# Side-chain replacements in a minibinder designed against SecB

The starting design is a 68-residue minibinder directed at the preprotein translocase subunit SecB from Streptomyces. All structures and binding changes described here are computational predictions, with no measurement to confirm them.

Target sequence: MTRKQERAKQPIKGPELGTLIDNAELQDVVFLELHGARLGVDDVSKLPPPDGTTMKVWFRADSDQIQVRCRLELRTSEAQFRADAAAAFVITGELPTDEGVQAGFTQRIGVAVVYPYLREAVHDLARRLGVEPPILSLIAQSLEKLHTDTSSS

Starting design: SSWKEVIELNFTNEDLREILAKLKKAGLDPDDKEGLFALIDVAQARQEGRDEDETIPAAQEEARAAAQ

Folding the sequences together gives this model.
Amino acid sequence: MTRKQERAKQPIKGPELGTLIDNAELQDVVFLELHGARLGVDDVSKLPPPDGTTMKVWFRADSDQIQVRCRLELRTSEAQFRADAAAAFVITGELPTDEGVQAGFTQRIGVAVVYPYLREAVHDLARRLGVEPPILSLIAQSLEKLHTDTSSS
Amino acid sequence: SSWKEVIELNFTNEDLREILAKLKKAGLDPDDKEGLFALIDVAQARQEGRDEDETIPAAQEEARAAAQ
């Protein structure tokens, strides 16, 4: 058996989640942290850190809000990046108290709202640093969507 | 209240390329909601040693329905 047992409970999908989704309105998305740096600019590191991606997602809930926070950390051969942002959703009616429902909302709706902001931010950081955008921005359709809006300003 | 962690993914660039290739073969685009959800779900399953393909058929059906 190679399957891990660390997740005791999956996020709940069902009628209560559907109601929460229907009652939630996005209020704002705010960046909490943005970092980008070329590797090798300061030669204090003898060995480059391993390439990779870390994604973390959190939620917290009050009586009338769910906040979803996502942090994306990426490292390439040329640069490292961190983008951290949170979305606030105002809930009309009663907020479900079941944390499984709240986690399901986070995973289905919250991440889908926040992640595009993180991806755009990392792409912009890469452009500003003069390096190839990370692997997540190698999808052609994504790049075209991001570039369309910049041509109109 | 305090932040509750629901997702933590750590993977190499090779892992990411493999997952993206799997999604592309399944017709899933991470720029769409269904494709992004599938990306996270496959990555979570890989990290936890679960069946990575478990949710792909459902994600394909959701993506097809959204296109209609």

Target residues are always labelled as such; all others belong to the binder. The binder's N-terminal strand pairs with a target strand, with backbone hydrogen bonds joining Lys4, Val6, Ile7, Leu9 and Phe11 to the stretch from target Phe59 to Thr53. Just before it, Trp3 lies against the target sheet. From the helices, Leu16 rests on target Ile135 and Leu136, Leu36 on target Val111 and Tyr115, and Phe37 on target Arg108.

Each variant is built from and compared with the baseline, the best design so far, which is initially the starting design.

## Variant 1: lysine in place of Glu48

Glu48, in the second helix, forms a salt bridge with target Arg7. Reversing its charge is expected to hurt binding. The lysine finds no lasting partner, and Asn13 and Asp31 lose contacts with target Arg75 and Ser142, respectively. A positive charge near the arginine is plausibly unfavorable.

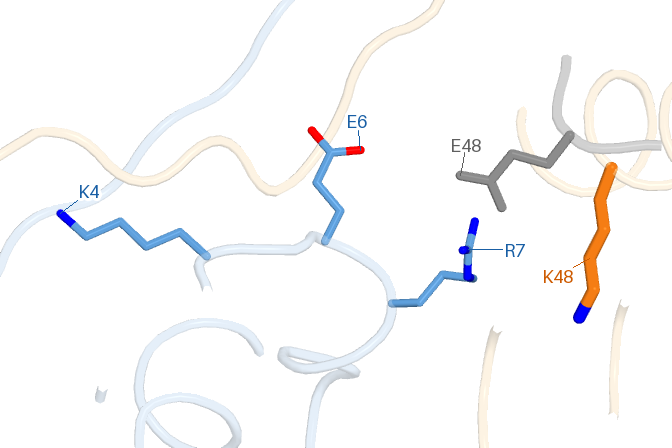
Lysine (orange) in place of Glu48 (gray), with target Lys4, Glu6 and Arg7 (blue). In every panel, a dashed line is a polar contact in that particular model; the description keeps to bonds found in a majority of the models.

## Variant 2: valine in place of Ser2, isoleucine in place of Lys4 and Leu20, glutamine in place of Arg50

Lys4 contacts target Phe59 and forms a salt bridge with target Glu99. Ser2 and Leu20 only graze the target, and Arg50 has no stable partner. Predicted binding is essentially unchanged, so the baseline stays. Ile4 keeps only the backbone bond, while Ile20 settles against target Ile135 and Glu62 pairs with target Arg108. Gains and losses may cancel.

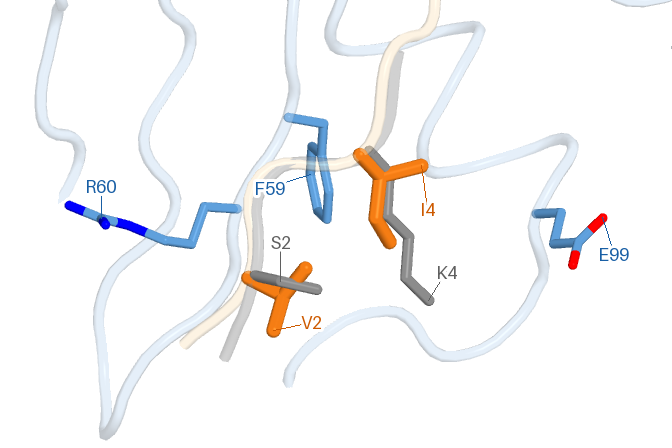
Isoleucine in place of Lys4 and valine in place of Ser2, with target Phe59, Arg60 and Glu99.

## Variant 3: tyrosine in place of Leu9, threonine in place of Asp29, aspartate in place of Lys33, tryptophan in place of Asp51

Leu9 pairs through its backbone with target Met55, Lys33 brushes target Arg108 and Ala112, and neither loop aspartate holds a contact. The predicted loss is large, and the binder can no longer be placed reliably. A bulky tyrosine may disturb the strand pairing, although no replacement is tested separately.

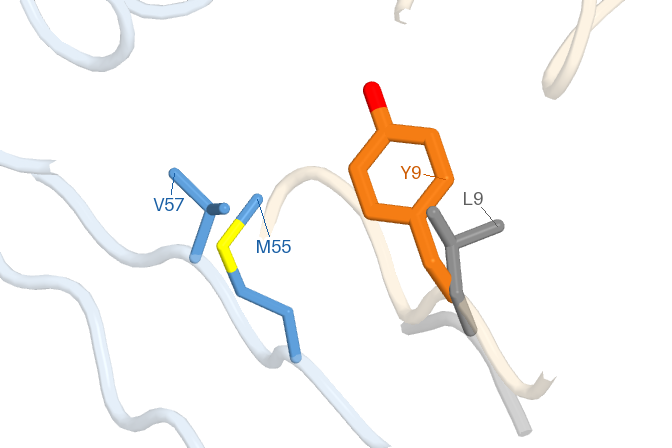
Tyrosine in place of Leu9, with target Met55 and Val57.

## Variant 4: phenylalanine in place of Trp3

Trp3 lies against target Trp58, Phe59, Arg60, Gln67 and Arg69. The modelled interaction is about as strong with phenylalanine, which is not adopted. The smaller ring reaches the same residues, suggesting that this patch does not require the full indole.

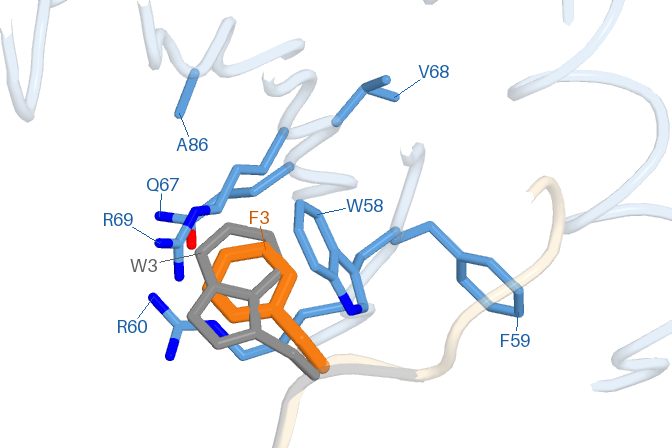
Phenylalanine in place of Trp3, with target Trp58, Phe59, Arg60, Gln67 and Arg69.

## Variant 5: histidine in place of Gly49

Gly49 sits in the loop after the second helix, without a regular target contact. Histidine brings a predicted loss. It has no partner either, and Asp31 parts from target Ser142. The contacts do not clearly explain the result; the loop may need glycine's backbone freedom.

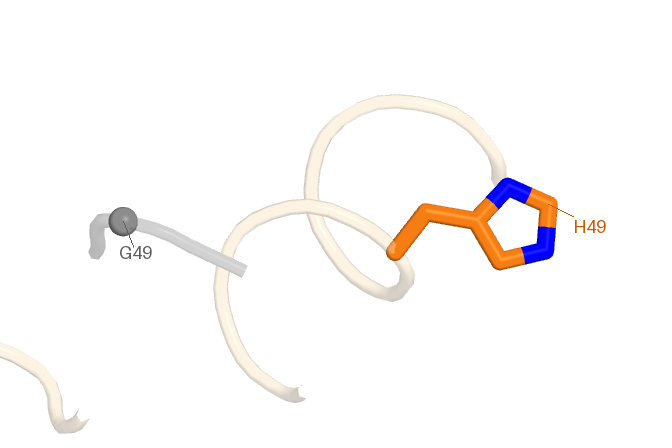
Histidine in place of Gly49, with the old binder overlaid on the new pose and no target residue near enough to draw.

## Variant 6: serine in place of Asp51

Asp51 is another loop residue with no persistent target contact. Serine makes little predicted difference and is not kept. It too stays unengaged, and the loss of Asn13's hydrogen bond to target Arg75 appears to be tolerated.

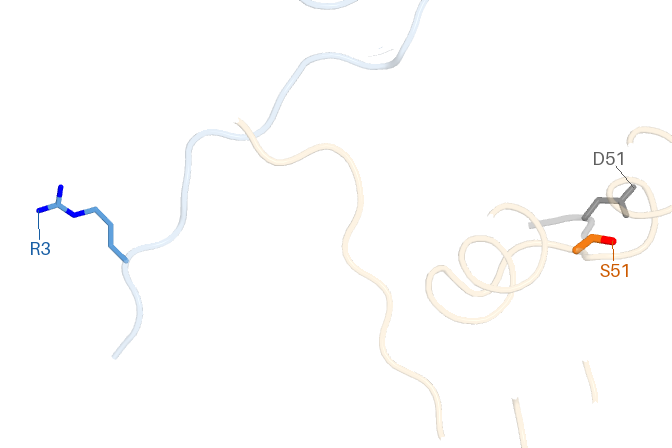
Serine in place of Asp51, with target Arg3.

## Variant 7: asparagine in place of Phe37

Phe37, in the second helix, leans on target Arg108. The replacement is expected to help, and Asn37 enters the baseline. It hydrogen-bonds to the backbone of target Arg108, while contacts with target Arg75 and Ser142 lapse elsewhere. A compact amide may suit this polar site better than a phenyl ring.

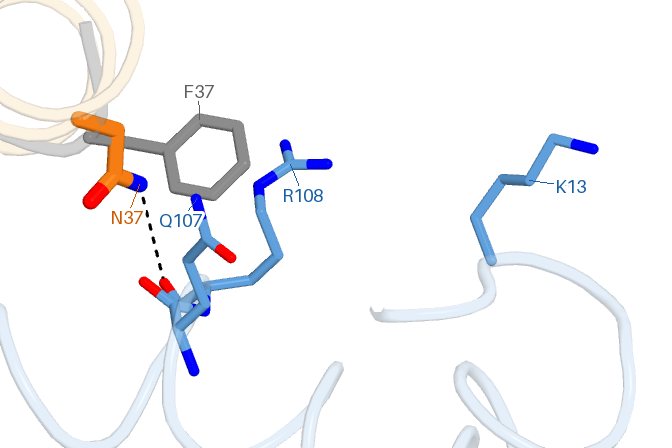
Asparagine in place of Phe37, with target Lys13, Gln107 and Arg108.

## Variant 8: valine in place of Leu9, alanine in place of Asn10, phenylalanine in place of Leu20, lysine in place of Leu36

Leu9 and Asn10 hydrogen-bond to target Met55 and Thr54, respectively. Leu20 grazes target Ile135, and Leu36 rests on target Ala112 and Tyr115. The modelled interaction gets much weaker, with no dependable bound arrangement. Burying a charge at position 36 and altering the strand are both possible causes.

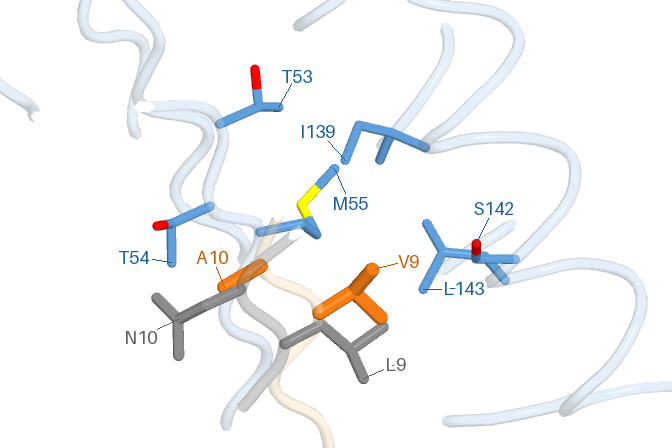
Valine in place of Leu9 and alanine in place of Asn10, with target Thr53, Thr54 and Met55.

## Variant 9: phenylalanine in place of Val6, leucine in place of Glu8 and Phe11, arginine in place of Leu16

Val6 nestles among target Val57, Phe59, Ala103 and Thr106. Glu8 touches target Lys56, Phe11 target Thr53, and Leu16 target Ile135 and Leu136. This combination is expected to hurt greatly. The binder shifts, Leu11 retains only its backbone bond, and Arg16 leaves the hydrophobic patch. Phe6 and Leu8 still pack, so the charge at position 16 or the missing ring at position 11 may matter more.

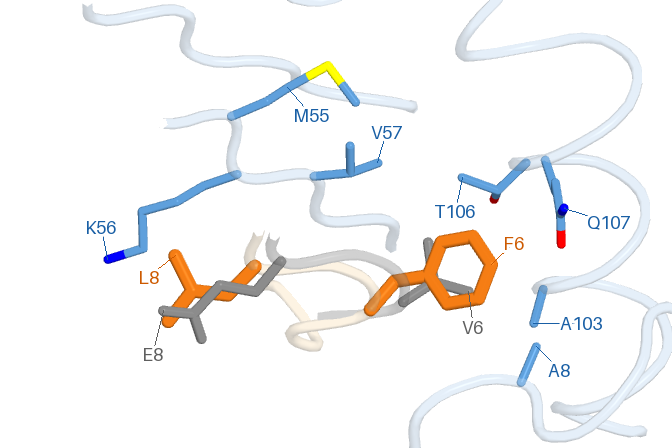
Phenylalanine in place of Val6 and leucine in place of Glu8, with target Lys56, Val57, Ala103 and Gln107.

## Variant 10: serine in place of Asn13

In the baseline, Asn13 of the first helix touches target Asp51 and Ile135. Predicted binding holds level, and asparagine stays. Serine gives up those contacts while Val6 gains one with target Gln107, suggesting that they are modest or easily offset.

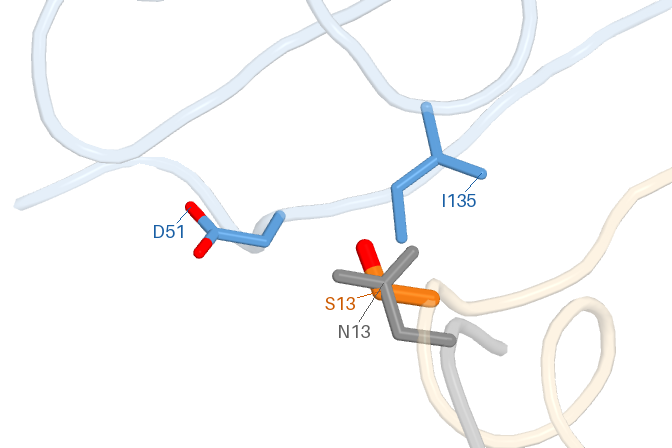
Serine in place of Asn13, with target Asp51 and Ile135.

## Variant 11: methionine in place of Ile7, lysine in place of Leu9, leucine in place of Asp32, valine in place of Ile40

Ile7 contacts target Val57 and Gln107, Leu9 pairs with target Met55, Ile40 meets target Met55 and Val111, and Asp32 skims target Gln141. A large predicted loss follows, leaving the binding position uncertain. As in variants 3 and 8, Leu9 is replaced, which suggests that its side chain matters, though it never changes alone.

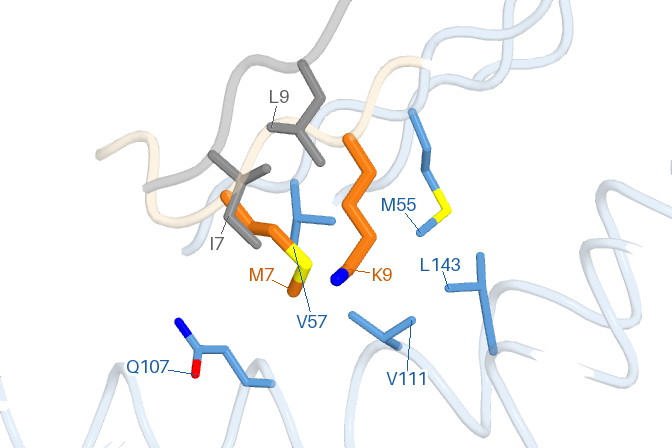
Methionine in place of Ile7 and lysine in place of Leu9, with target Met55, Val57, Gln107 and Val111.

## Variant 12: tyrosine in place of Trp3

Trp3 covers the sheet around target Trp58 and Arg69. Tyrosine is predicted to be neutral and is not carried forward. It keeps the ring's contacts except that with target Gln67, supporting the view that different aromatics can serve here.

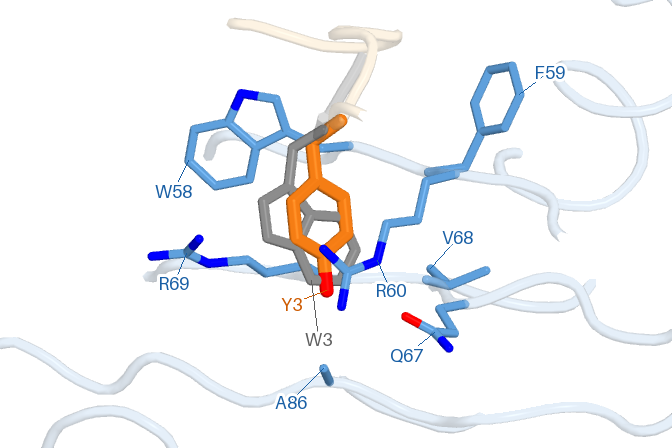
Tyrosine in place of Trp3, with target Trp58, Phe59, Arg60, Gln67 and Arg69.

## Variant 13: glutamine in place of Lys4, lysine in place of Asn13, leucine in place of Lys33, asparagine in place of Asp41

Lys4 forms a salt bridge with target Glu99, Asn13 touches target Asp51 and Ile135, Lys33 meets target Ala112, and Asp41 hydrogen-bonds to target Gln107. The modelled interaction gets weaker. Gln4 trades the salt bridge for a hydrogen bond, Lys13 keeps only target Asp51, and Leu33 and Asn41 make glancing contact. Since positions 4 and 13 tolerate other replacements, the lost Asp41 bond is a plausible contributor.

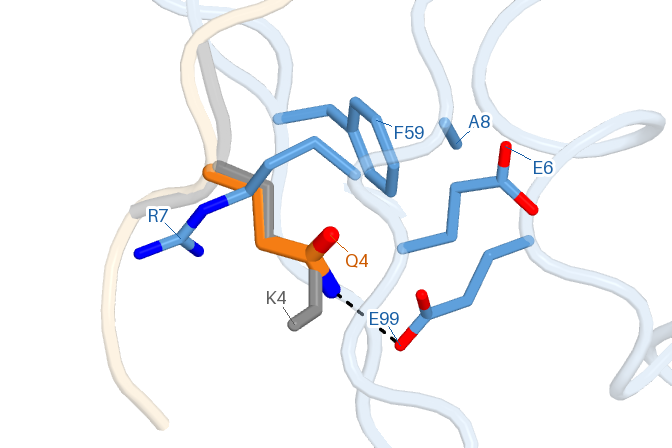
Glutamine in place of Lys4, with target Glu6, Phe59 and Glu99.

## Variant 14: leucine in place of Lys33

Lys33, resting on target Ala112, now changes alone. No appreciable change in binding is predicted, and the baseline stands. Leucine packs against target Ile109 and Ala112. The charge therefore seems dispensable, and the loss in variant 13 probably involves its other replacements.

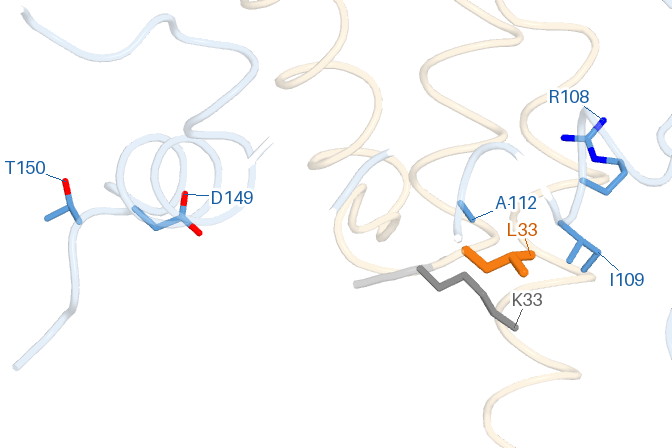
Leucine in place of Lys33, with target Arg108, Ile109 and Ala112.

## Variant 15: arginine in place of Ser1 and Glu8, glutamine in place of Glu5, tyrosine in place of Val6

Ser1 brushes target Arg60, Glu5 forms a salt bridge with target Lys4, Val6 sits between the target's strand and helix, and Glu8 touches target Lys56. Computed binding stays about the same, so none is kept. Arg1 gains a salt bridge with target Asp62, and Tyr6 a hydrogen bond to target Gln102. These may be offset as Gln5 loses the salt bridge, Arg8 approaches the like charge of target Lys56, and Asn37 loses its hydrogen bond.

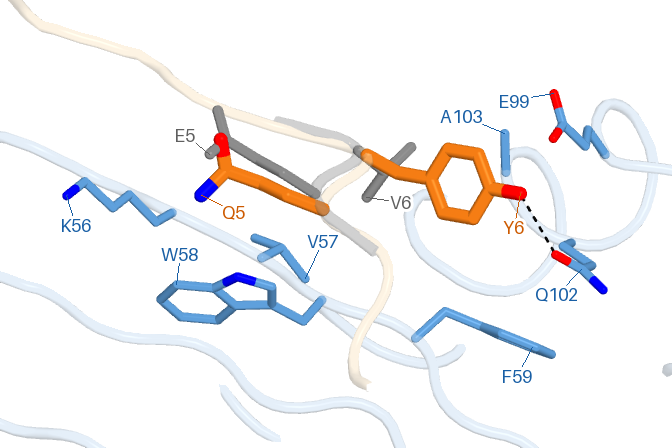
Tyrosine in place of Val6 and glutamine in place of Glu5, with target Trp58, Phe59, Gln102 and Ala103.

## Variant 16: glutamine in place of Leu36

Leu36 lies against the target helix at Ala112 and Tyr115. Glutamine is expected to hurt. It retains only target Tyr115, and neighboring Asn37 loses its bond to target Arg108. This surface likely prefers a nonpolar partner, consistent with the lysine-containing variant 8.

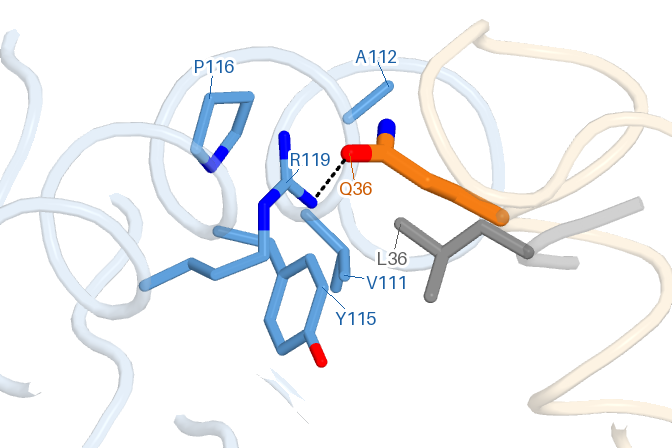
Glutamine in place of Leu36, with target Val111, Ala112 and Tyr115.

## Variant 17: methionine in place of Leu16

Leu16 packs against target Ile135 and Leu136. The modelled interaction is comparable with methionine, and leucine is retained. Met16 only grazes target Leu136 and Ile139, but Leu20 now reaches target Ile139 and Ser1 bonds to target Ala61, perhaps compensating.

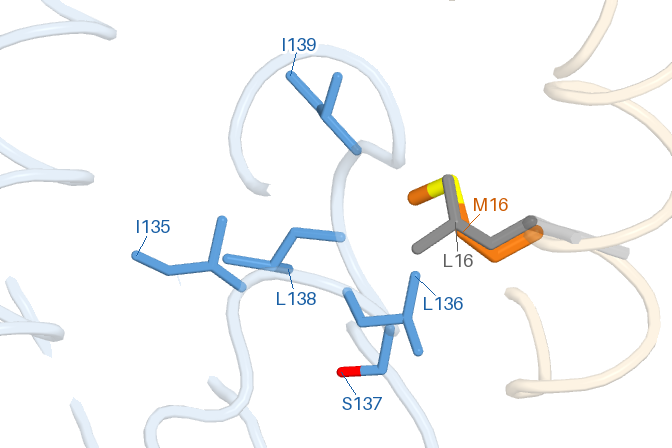
Methionine in place of Leu16, with target Ile135, Leu136 and Ile139.

## Variant 18: glutamine in place of Asn10, glutamate in place of Asp31, aspartate in place of Glu48, proline in place of Glu62

Asn10 hydrogen-bonds to target Thr54, Asp31 and Glu48 form salt bridges with target Arg119 and Arg7, respectively, and Glu62 skims target Arg108. The set is expected neither to help nor to hurt, and is not adopted. The hydrogen bond and salt bridges disappear, while Glu31 meets target Ala140 and Leu20 target Ile139. Those polar links seem expendable, so variant 1 may reflect the positive charge more than the missing bridge.

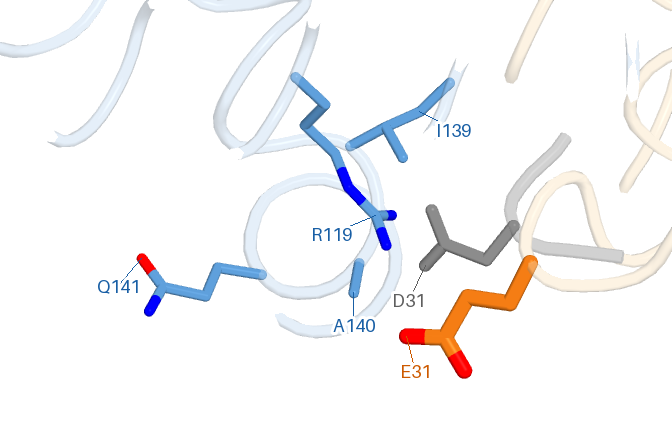
Glutamate in place of Asp31, with target Arg119, Ala140 and Gln141.

## Variant 19: leucine in place of Val6, isoleucine in place of Arg17, tyrosine in place of Asp31, glutamate in place of Arg50

Val6 contacts target Val57, Phe59, Ala103 and Thr106, and Asp31 engages target Arg119 and Gln141. Neither Arg17 nor Arg50 has a lasting partner. The result is a predicted gain, and all four replacements enter the baseline.

Leu6 keeps the backbone pairing and extends to target Pro11 and Gln107. Ile17 lies against target Leu138, Gln141, Ser142 and Lys145, Tyr31 rests on target Arg119 and Ile139, and Glu50 stays unengaged. Broader nonpolar packing is the likely reason, although no single replacement can take the credit.

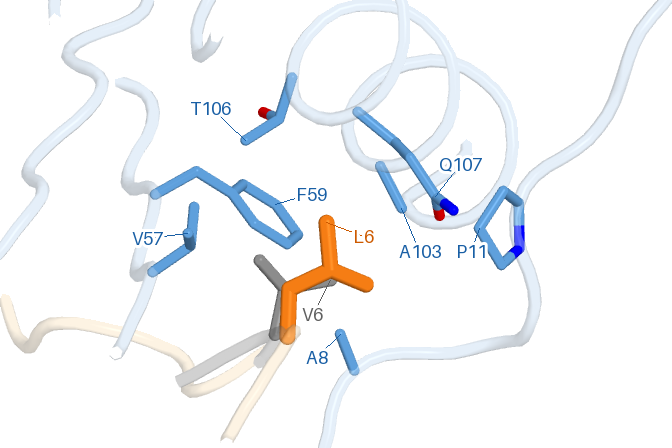
Leucine in place of Val6, with target Pro11, Phe59, Ala103, Thr106 and Gln107.

## The resulting design and the target's preferences

Variant 19 is the best design overall, with a large predicted gain over the start. It carries Leu6, Ile17, Tyr31, Asn37 and Glu50.

Final design: SSWKELIELNFTNEDLIEILAKLKKAGLDPYDKEGLNALIDVAQARQEGEDEDETIPAAQEEARAAAQ

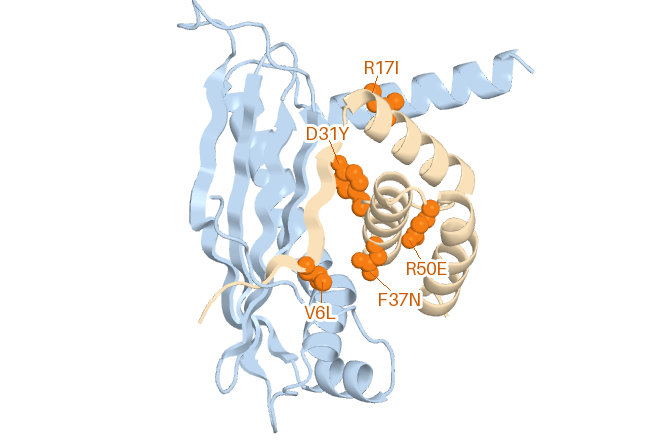
The final complex, with the target pale blue, the binder pale orange and side chains that differ from the start as orange spheres.

The predictions favor a binder strand paired along target Thr53 to Phe59, preceded by an aromatic ring at position 3. Leucine at position 6 fits between the target's strand and helix. Ile7, Leu9 and Phe11 are best preserved, although that evidence comes from combined replacements.

Beyond the strand, the predictions favor nonpolar side chains facing the target's helices: leucine at 36, leucine or methionine at 16 and, as part of a combination, isoleucine at 17 and tyrosine at 31. Near target Gln107 and Arg108, they favor small polar groups, namely asparagine at 37 and probably aspartate at 41.

Changes to avoid are a polar residue at 36, lysine at 48, histidine in place of Gly49 and, less certainly, a positive charge at 9 or 16. Several salt bridges can be exchanged for other contacts at little predicted cost.